The binder covers a mostly greasy patch of its target, formed by parts of two helices and a loop that lies between them in sequence, with acidic side chains at the edge. The target is a response regulatory domain-containing protein from Pseudomonas, and the binder is a 64-residue minibinder. Every structure and every effect on binding described here was computed, not measured, and whether any of these designs really binds is unknown.

Target sequence: MKPRSLDIQRQILVLEDDPRQRELLTEILTEQGLNVVAVASSDDALAHMDTRGSDTKLVIADVNVPGMLDGLAFAQLAAASWPTVPFIIISGYIDQDLAILPRRAAFLPKPWGVDDLCQLVENLLPRR

Starting binder sequence: MKPLTKSERRERRRFLRRVILRAFERLGVRDPIKAFREMVRGYREGWTEDEIIEYLERRYPRRQ

The predicted pose of the binder on its target:
């Protein structure tokens, strides 16, 4: 029998390499009562999803991050294995490739506001 | 192990992004890290995008 891993935890993966923005995102989401795991590279994000993807309820990814993949390519790869996980893609530039987002994804352009971020999280995060 | 230049990292990133966009929605991948490692290996061995995609499609056939 496996322990219940996340019956009350609403784990959010944040992929953002700028430590100030990563801290800000973490603070905002934690104040909303969410459990945040923040990573600085797409390689660390993939490793997290490989071990904790079934516990992850939402991914927020900046497109411009270090690693072998940018954040959009990471999201495409992760969505292939976790198709029910929603994504918020943060970008300072609108790219034609953003039209090929994962099935459950939304775009948040920079500069983003706290209210816009929180609204997208509310819209995408699974609820009962 | 040799550090890649800035230009070589950009080329690798673009190459891997194209493979993902062309192929991964069609794959029956249950282990995305394994498939990702296979893509990287093919790139390092000099395979073209088409060769990598054909390999991945045979290895991870989509089943309906």
């Amino acid at each position: 029998m496996k322990p219940r891993s996340l019956d009350i935890q609403r784990q959010i993966l944040v992929l953002e390499d700028d430590p100030r923005q990563r801290e800000l995102l973490t603070e905002i989401l934690t104040e909303q009562g969410l459990n945040v795991v923040a990573v600085a590279s797409s390689d660390d994000a993939l490793a997290h999803m490989d071990t904790r993807g079934s516990d992850t309820k939402l991914v927020i990814a900046d497109v411009n991050v270090p690693g072998m993949l940018d954040g959009l390519a990471f999201a495409q790869l992760a969505a292939a294995s976790w198709p029910t996980v929603p994504f918020i893609i943060i970008s300072g530039y609108i790219d034609q490739d953003l039209a090929i987002l994962p099935r459950r994804a939304a775009f948040l352009p920079k500069p983003w506001g706290v209210d816009d971020l929180c609204q997208l999280v509310e819209n995408l995060l699974p609820r009962r | 192990m040799k550090p890649l230049t800035k230009s070589e990292r950009r080329e690798r990133r673009r190459f891997l992004r194209r493979v993902i966009l062309r192929a991964f929605e069609r794959l029956g991948v249950r282990d995305p890290i394994k498939a990702f490692r296979e893509m990287v290996r093919g790139y390092r061995e000099g395979w073209t995008e088409d060769e990598i995609i054909e390999y991945l499609e045979r290895r991870y056939p989509r089943r309906q």

In the starting design, helix 1 of the binder lay along the target's Met68, Leu69, Ala73 and Gln76, with Arg13 and Arg17 near the acidic Asp70. Helix 2 placed Pro32, Ile33 and Phe36 against Leu46, Leu77 and Ser81 of the target. Each design below was compared with the running best, which at the outset was this starting binder.

In this binder, L16S + L21M + F36W was predicted to reduce binding by a large margin. Leu16 had packed against the target's Met68 and Leu69, Leu21 against Gln76, and Phe36 against Leu46, Met68, Leu69 and Leu77. The model gave no reliable placement for the variant, so its new contacts are unknown. Ser16, small and polar, probably suited the greasy Met68 and Leu69 poorly, but the three substitutions were not separated. The starting design stayed the running best.

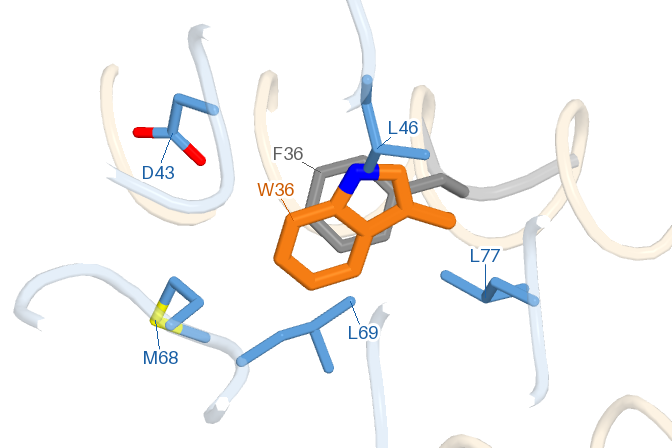
Close-up of F36W, with the old side chain in gray, the new one in orange, and the target's Asp43, Leu46, Met68, Leu69 and Leu77 in blue. In every panel, a dashed line is a polar contact in that particular model; the discussion ignores those that don't recur across predictions.

L21K + F24A + P32V was scored on the same starting design, and the predicted verdict was a large loss. In the parent, Leu21 touched the target's Gln76, Phe24 packed on Leu77, and Pro32 sat against Leu77, Ser81 and Trp82. No dependable pose was available for the replacements. Together they probably gave up greasy surface, since lysine is charged and alanine is small; which one mattered most cannot be told. The running best was unchanged.

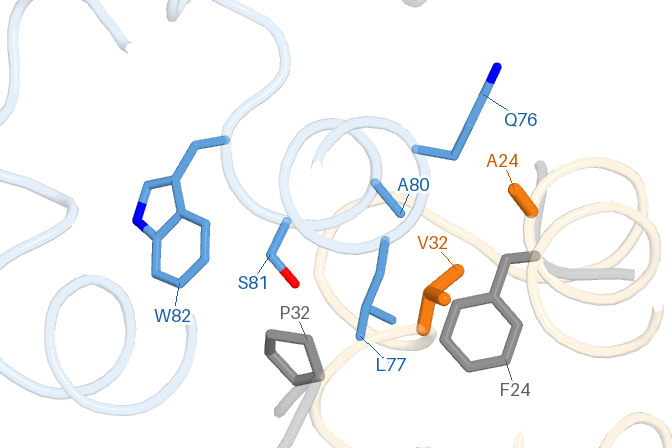
Close-up of F24A and P32V, laid onto the earlier design's pose, beside the target's Gln76, Leu77, Ala80, Ser81 and Trp82.

Swapped into the running best, R17W + F24L + P32E was predicted to impair binding to the target severely. Arg17 had formed salt bridges with the target's Asp70 and Asp97 and packed on Ala73; Phe24 and Pro32 had both touched Leu77. The variant's pose was too uncertain to read. Glu32 would bring a negative charge to a largely greasy spot, a plausible but unisolated cause. The starting design was kept.

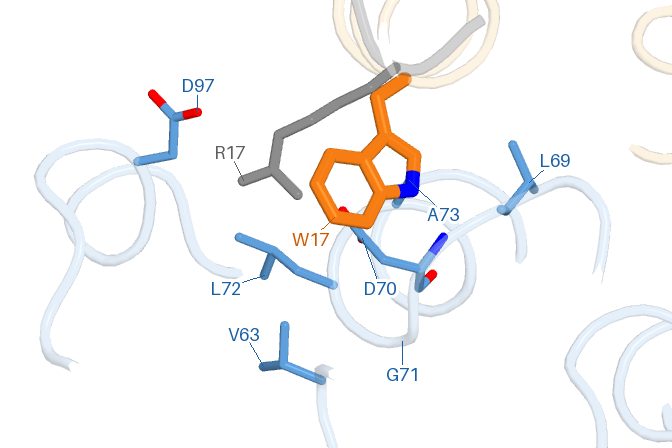
Close-up of R17W, laid onto the earlier design's pose, with the target's Val63, Leu69, Asp70, Gly71, Leu72, Ala73 and Asp97.

With R13K + R17K + I20S in the binder, the design was predicted to be a poorer binder than the running best. Arg13 had hydrogen-bonded to the backbone of the target's Val65 and Gly67, Arg17 had bridged to Asp70 and Asp97, and Ile20 had packed on Leu69. Both lysines kept the positive charge, but the new contacts could not be modelled with confidence. Ser20 probably offered too little greasy surface to Leu69, though the lysines may also have contributed. The starting design remained in place.

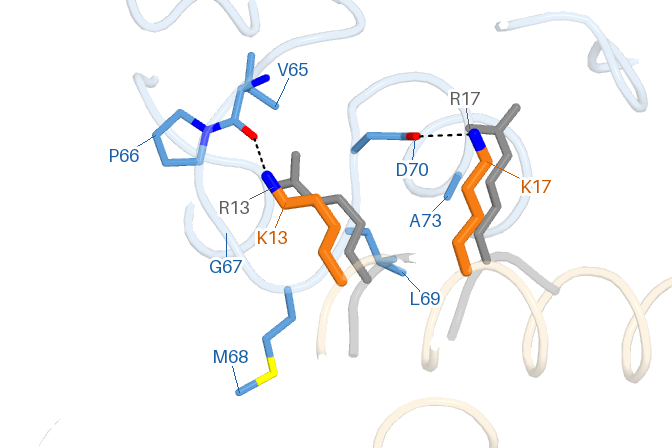
Close-up of R13K and R17K near the target's Val65, Pro66, Gly67, Met68, Leu69, Asp70 and Ala73.

In this binder, R17Q was predicted to boost binding, and it became the running best. Gln17 gave up the salt bridges to the target's Asp70 and Asp97 but hydrogen-bonded to the backbone of Asp70 and still packed on Ala73. The whole pose shifted: Arg13 gained Met68, Pro32 exchanged Trp82 for Ala80, Arg37 formed a salt bridge with Asp50, and the binder's Asp31 no longer sat near that like-charged residue. A neutral polar side chain may simply suit this position better than a charged one, although the shift clouds the explanation.

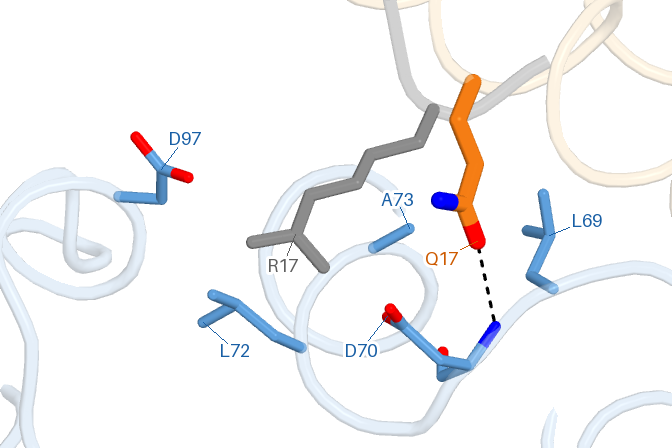
Close-up of R17Q with the target's Leu69, Asp70, Leu72, Ala73 and Asp97.

R37Y + I53M was scored on the Gln17 design, and the predicted verdict was a large gain. Arg37, on helix 2, had paired with the target's Asp50; Tyr37 instead packed on Leu46. Residue 53, on helix 3, had no steady target contact before or after, and Phe24 lost its contact with Gln76. The aromatic ring of Tyr37 probably suited greasy Leu46, but the share owed to I53M remains unknown. Both substitutions were carried forward.

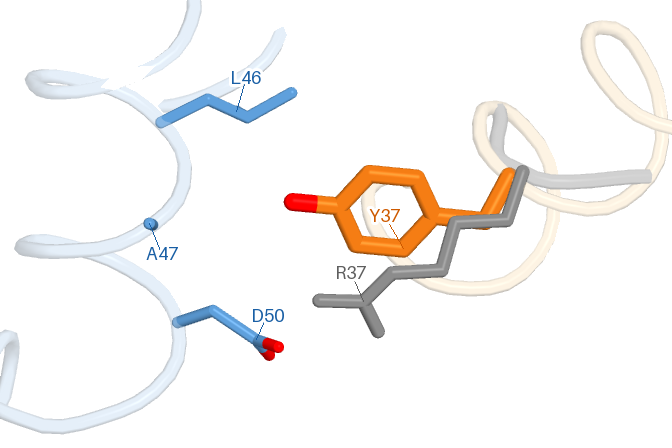
Close-up of R37Y with the target's Leu46, Ala47 and Asp50.

Swapped into the running best, the R13Y change was predicted to impair binding to the target severely. Arg13 had been hydrogen-bonded to the backbone of the target's Val65, Gly67 and Leu69 while packing on Met68, Leu69 and Asp70. Tyr13 had no trustworthy modelled placement. Tyrosine lacks arginine's positive charge and has fewer hydrogen-bonding groups, so it probably could not replace that network. The Tyr37 design stayed the running best.

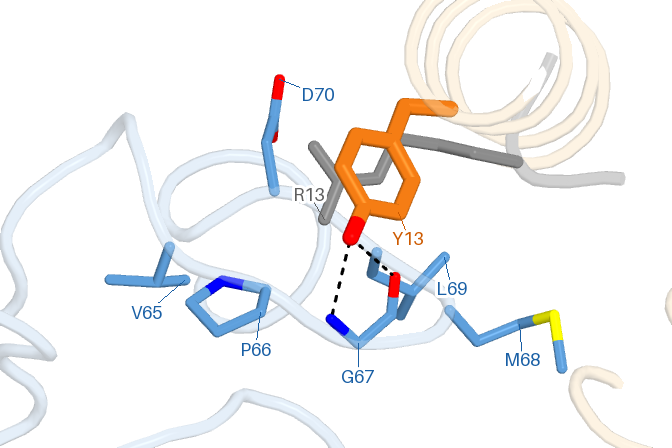
Close-up of R13Y at the target loop, showing Val65, Pro66, Gly67, Met68, Leu69 and Asp70.

With I20Y in the binder, the design was predicted to be a poorer binder than the running best. Ile20 had packed on the target's Leu69. Tyr20 turned to Ala73 and Gln76 instead, adding a hydrogen bond to Gln76. That polar contact apparently did not make up for the greasy one lost at Leu69. Ile20 was retained.

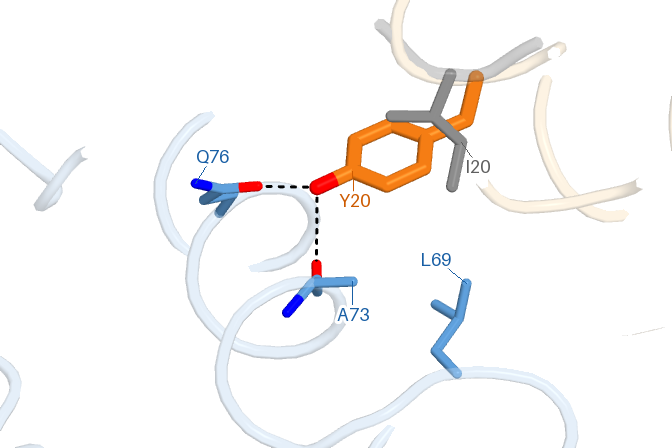
Close-up of I20Y with the target's Leu69, Ala73 and Gln76.

In this binder, V40A + R44D was predicted to reduce binding. Val40, on helix 2, had packed on the target's Met68, whereas the smaller Ala40 hardly reached it. Residue 44 had no steady target contact in either form. The lost greasy surface at position 40 is the likelier reason, but an indirect effect of reversing the charge at position 44 cannot be excluded. Neither substitution was kept.

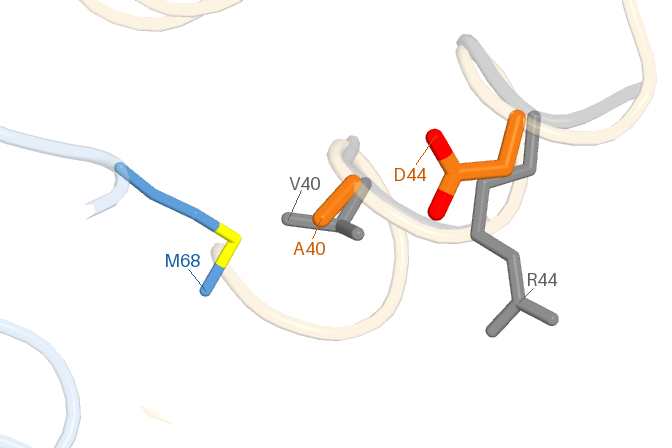
Close-up of V40A and R44D with the target's Met68.

K2R + L21Y + R63P was scored on the same running best, and the predicted verdict was a loss. Leu21 had made only a marginal contact with the target's Ile100, and Tyr21 made an equally marginal one with Gln76. Residues 2 and 63, both in loops, had no steady target contact before or after. The contacts do not explain the result, and no single substitution can be blamed. The running best was unchanged.

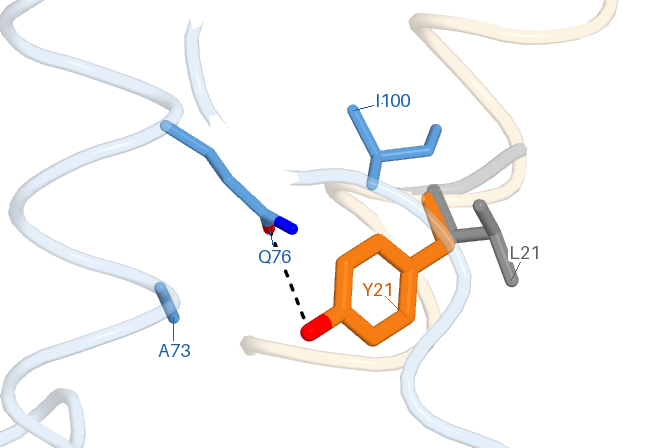
Close-up of L21Y with the target's Ala73, Gln76 and Ile100.

Swapped into the running best, R12L + P32L + Y37I was predicted to impair binding to the target severely. Arg12 had packed on the target's Met68, Pro32 on Ala80 and Ser81, and Tyr37 on Leu46. The replacements had no reliable pose. Ile37 lacks the aromatic ring that had met Leu46, which may have contributed, but all three positions touched the target and the loss cannot be divided among them. All three parent residues were kept.

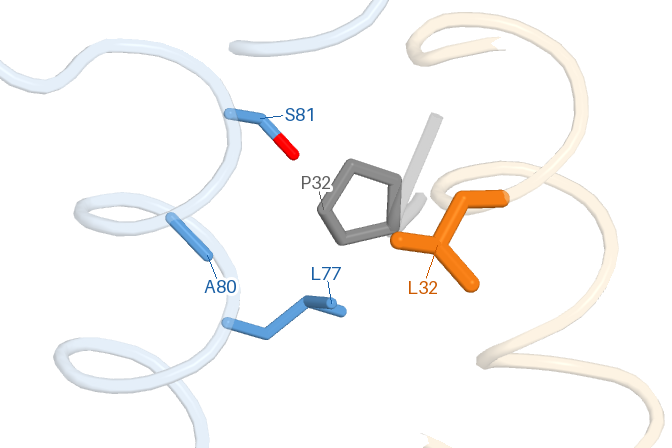
Close-up of P32L with the target's Leu77, Ala80 and Ser81.

With I20L in the binder, the design was predicted to be on par with the running best. Leu20 kept the packing of Ile20 on the target's Leu69 and added contact with Leu77. The two side chains are equally greasy and similar in size, which probably explains the small difference. The running best kept Ile20.

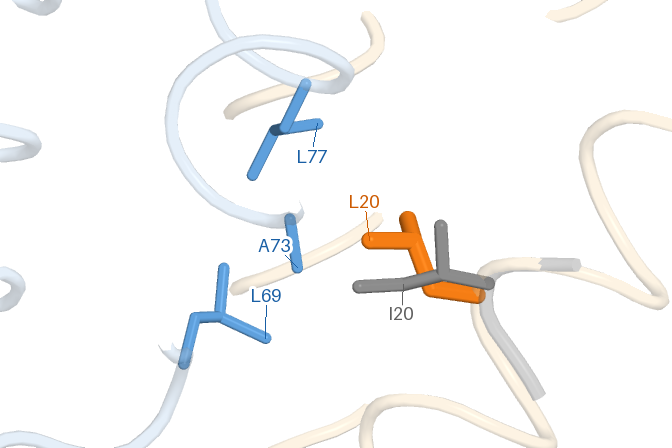
Close-up of I20L with the target's Leu69, Ala73 and Leu77.

In this binder, R13Q + Q17E was predicted to reduce binding by a large margin. Gln13 kept its hydrogen bond to the backbone of the target's Leu69 but lost those to Val65 and Gly67. Glu17 still hydrogen-bonded to the backbone of Asp70, yet its negative charge now sat close to that acidic residue. Arg12 gained a hydrogen bond to the backbone of Gly67. Repulsion between Glu17 and Asp70 probably hurt, but the two substitutions were not separated. Arg13 and Gln17 were retained.

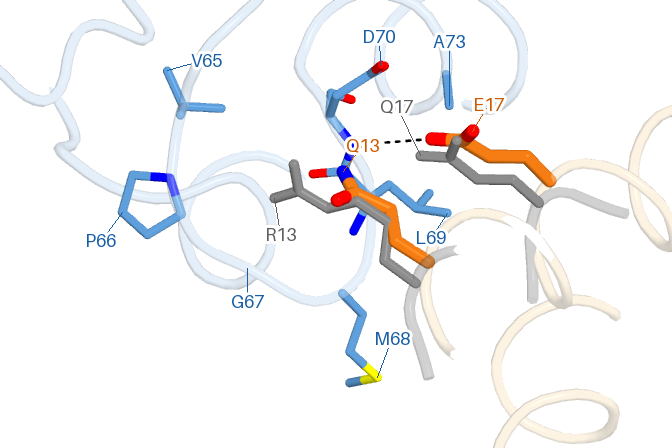
Close-up of R13Q and Q17E with the target's Val65, Pro66, Gly67, Met68, Leu69, Asp70 and Ala73.

Q17R was scored on the running best, and the predicted verdict was a loss. Arg17 formed a salt bridge with the target's Asp70 and packed on Ala73, but the hydrogen bond from Gln17 to the backbone of Asp70 was gone, and Arg13 lost its packing on Met68. The added charge pairing apparently did not repay those losses. Gln17 stayed.

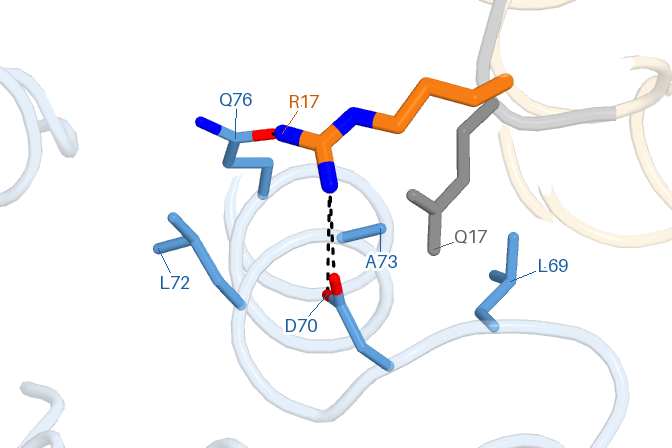
Close-up of Q17R with the target's Leu69, Asp70, Leu72, Ala73 and Gln76.

Swapped into the running best, I20L + L21Y + F24L was predicted to boost binding to the target, and the design became the running best. Leu20 packed on the target's Leu69 and Leu77, and Tyr21 now packed on Ala73 and Gln76. Leu24 made only marginal contact with Gln76 and Ala80, where Phe24 had packed on Leu77 and Ala80. The smaller Leu24 may have left room for Tyr21. I20L alone had made little difference, so the gain probably depended on the other substitutions or on the combination.

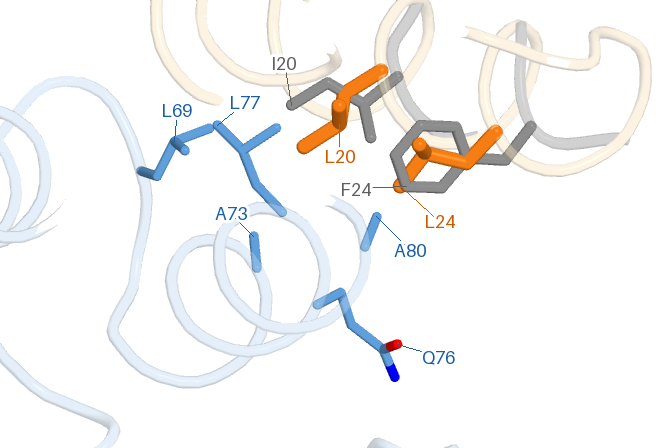
Close-up of I20L and F24L with the target's Leu69, Ala73, Gln76, Leu77 and Ala80.

With L24Y in the binder, the design was predicted to be a poorer binder than the running best. Tyr24 packed on the target's Gln76 and hydrogen-bonded to the backbone of Leu77, but Tyr21 lost its packing on Ala73 and Gln76. The bulkier side chain probably crowded its neighbor, and its own new contacts did not compensate. Leu24 was kept.

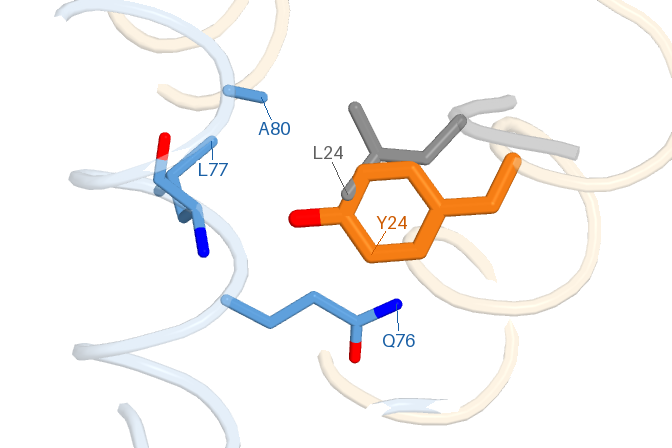
Close-up of L24Y with the target's Gln76, Leu77 and Ala80.

The overall best was therefore the design carrying R17Q + I20L + L21Y + F24L + R37Y + I53M, predicted to bind far better than the starting binder.

Best binder sequence: MKPLTKSERRERRRFLQRVLYRALERLGVRDPIKAFYEMVRGYREGWTEDEIMEYLERRYPRRQ

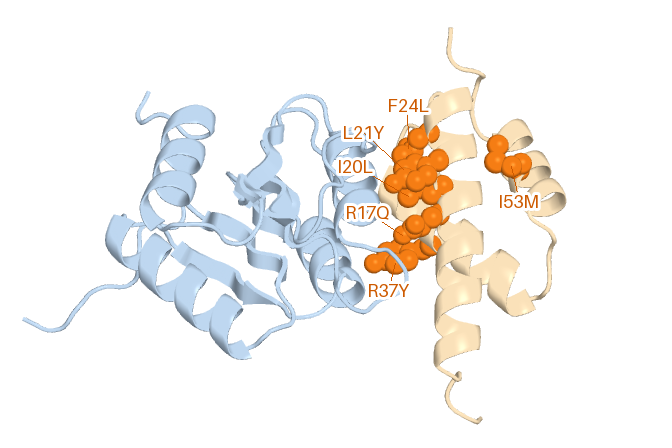
The whole complex, with the target in pale blue, the binder in pale orange, and the side chains that differ from the starting design as orange spheres.

The predictions favor a binder whose helix 1 combines a greasy face with a few well-placed polar groups. Arg13 is the clearest polar anchor: it hydrogen-bonds to the backbone of the target's Val65, Gly67 and Leu69, and tyrosine alone was a large predicted loss, while lysine and glutamine appeared only in losing combinations. Position 17, beside Asp70 and Ala73, favors neutral glutamine over arginine; glutamate puts like charges together and is best avoided. Position 20 wants a greasy side chain against Leu69, with leucine and isoleucine about equal and tyrosine worse.

Positions 21 and 24 are best chosen together. Tyr21 beside Leu24 featured in a gain, Tyr21 beside Phe24 in a loss, and Tyr24 disturbed Tyr21. On helix 2, Tyr37 against Leu46 came with a large predicted gain, though I53M accompanied it. Pro32, Ile33, Phe36 and Val40 complete the greasy contact with the target's Leu46, Met68, Leu77 and Ala80. Ile33 was never varied, and changes at the other three were tested only in losing combinations, so keeping them is the cautious choice. The same holds for Arg12 and Leu16, both against Met68. Overall, the predictions advise against small or polar replacements on the greasy face, negative charge near Asp70, and added bulk where it displaces a neighbor.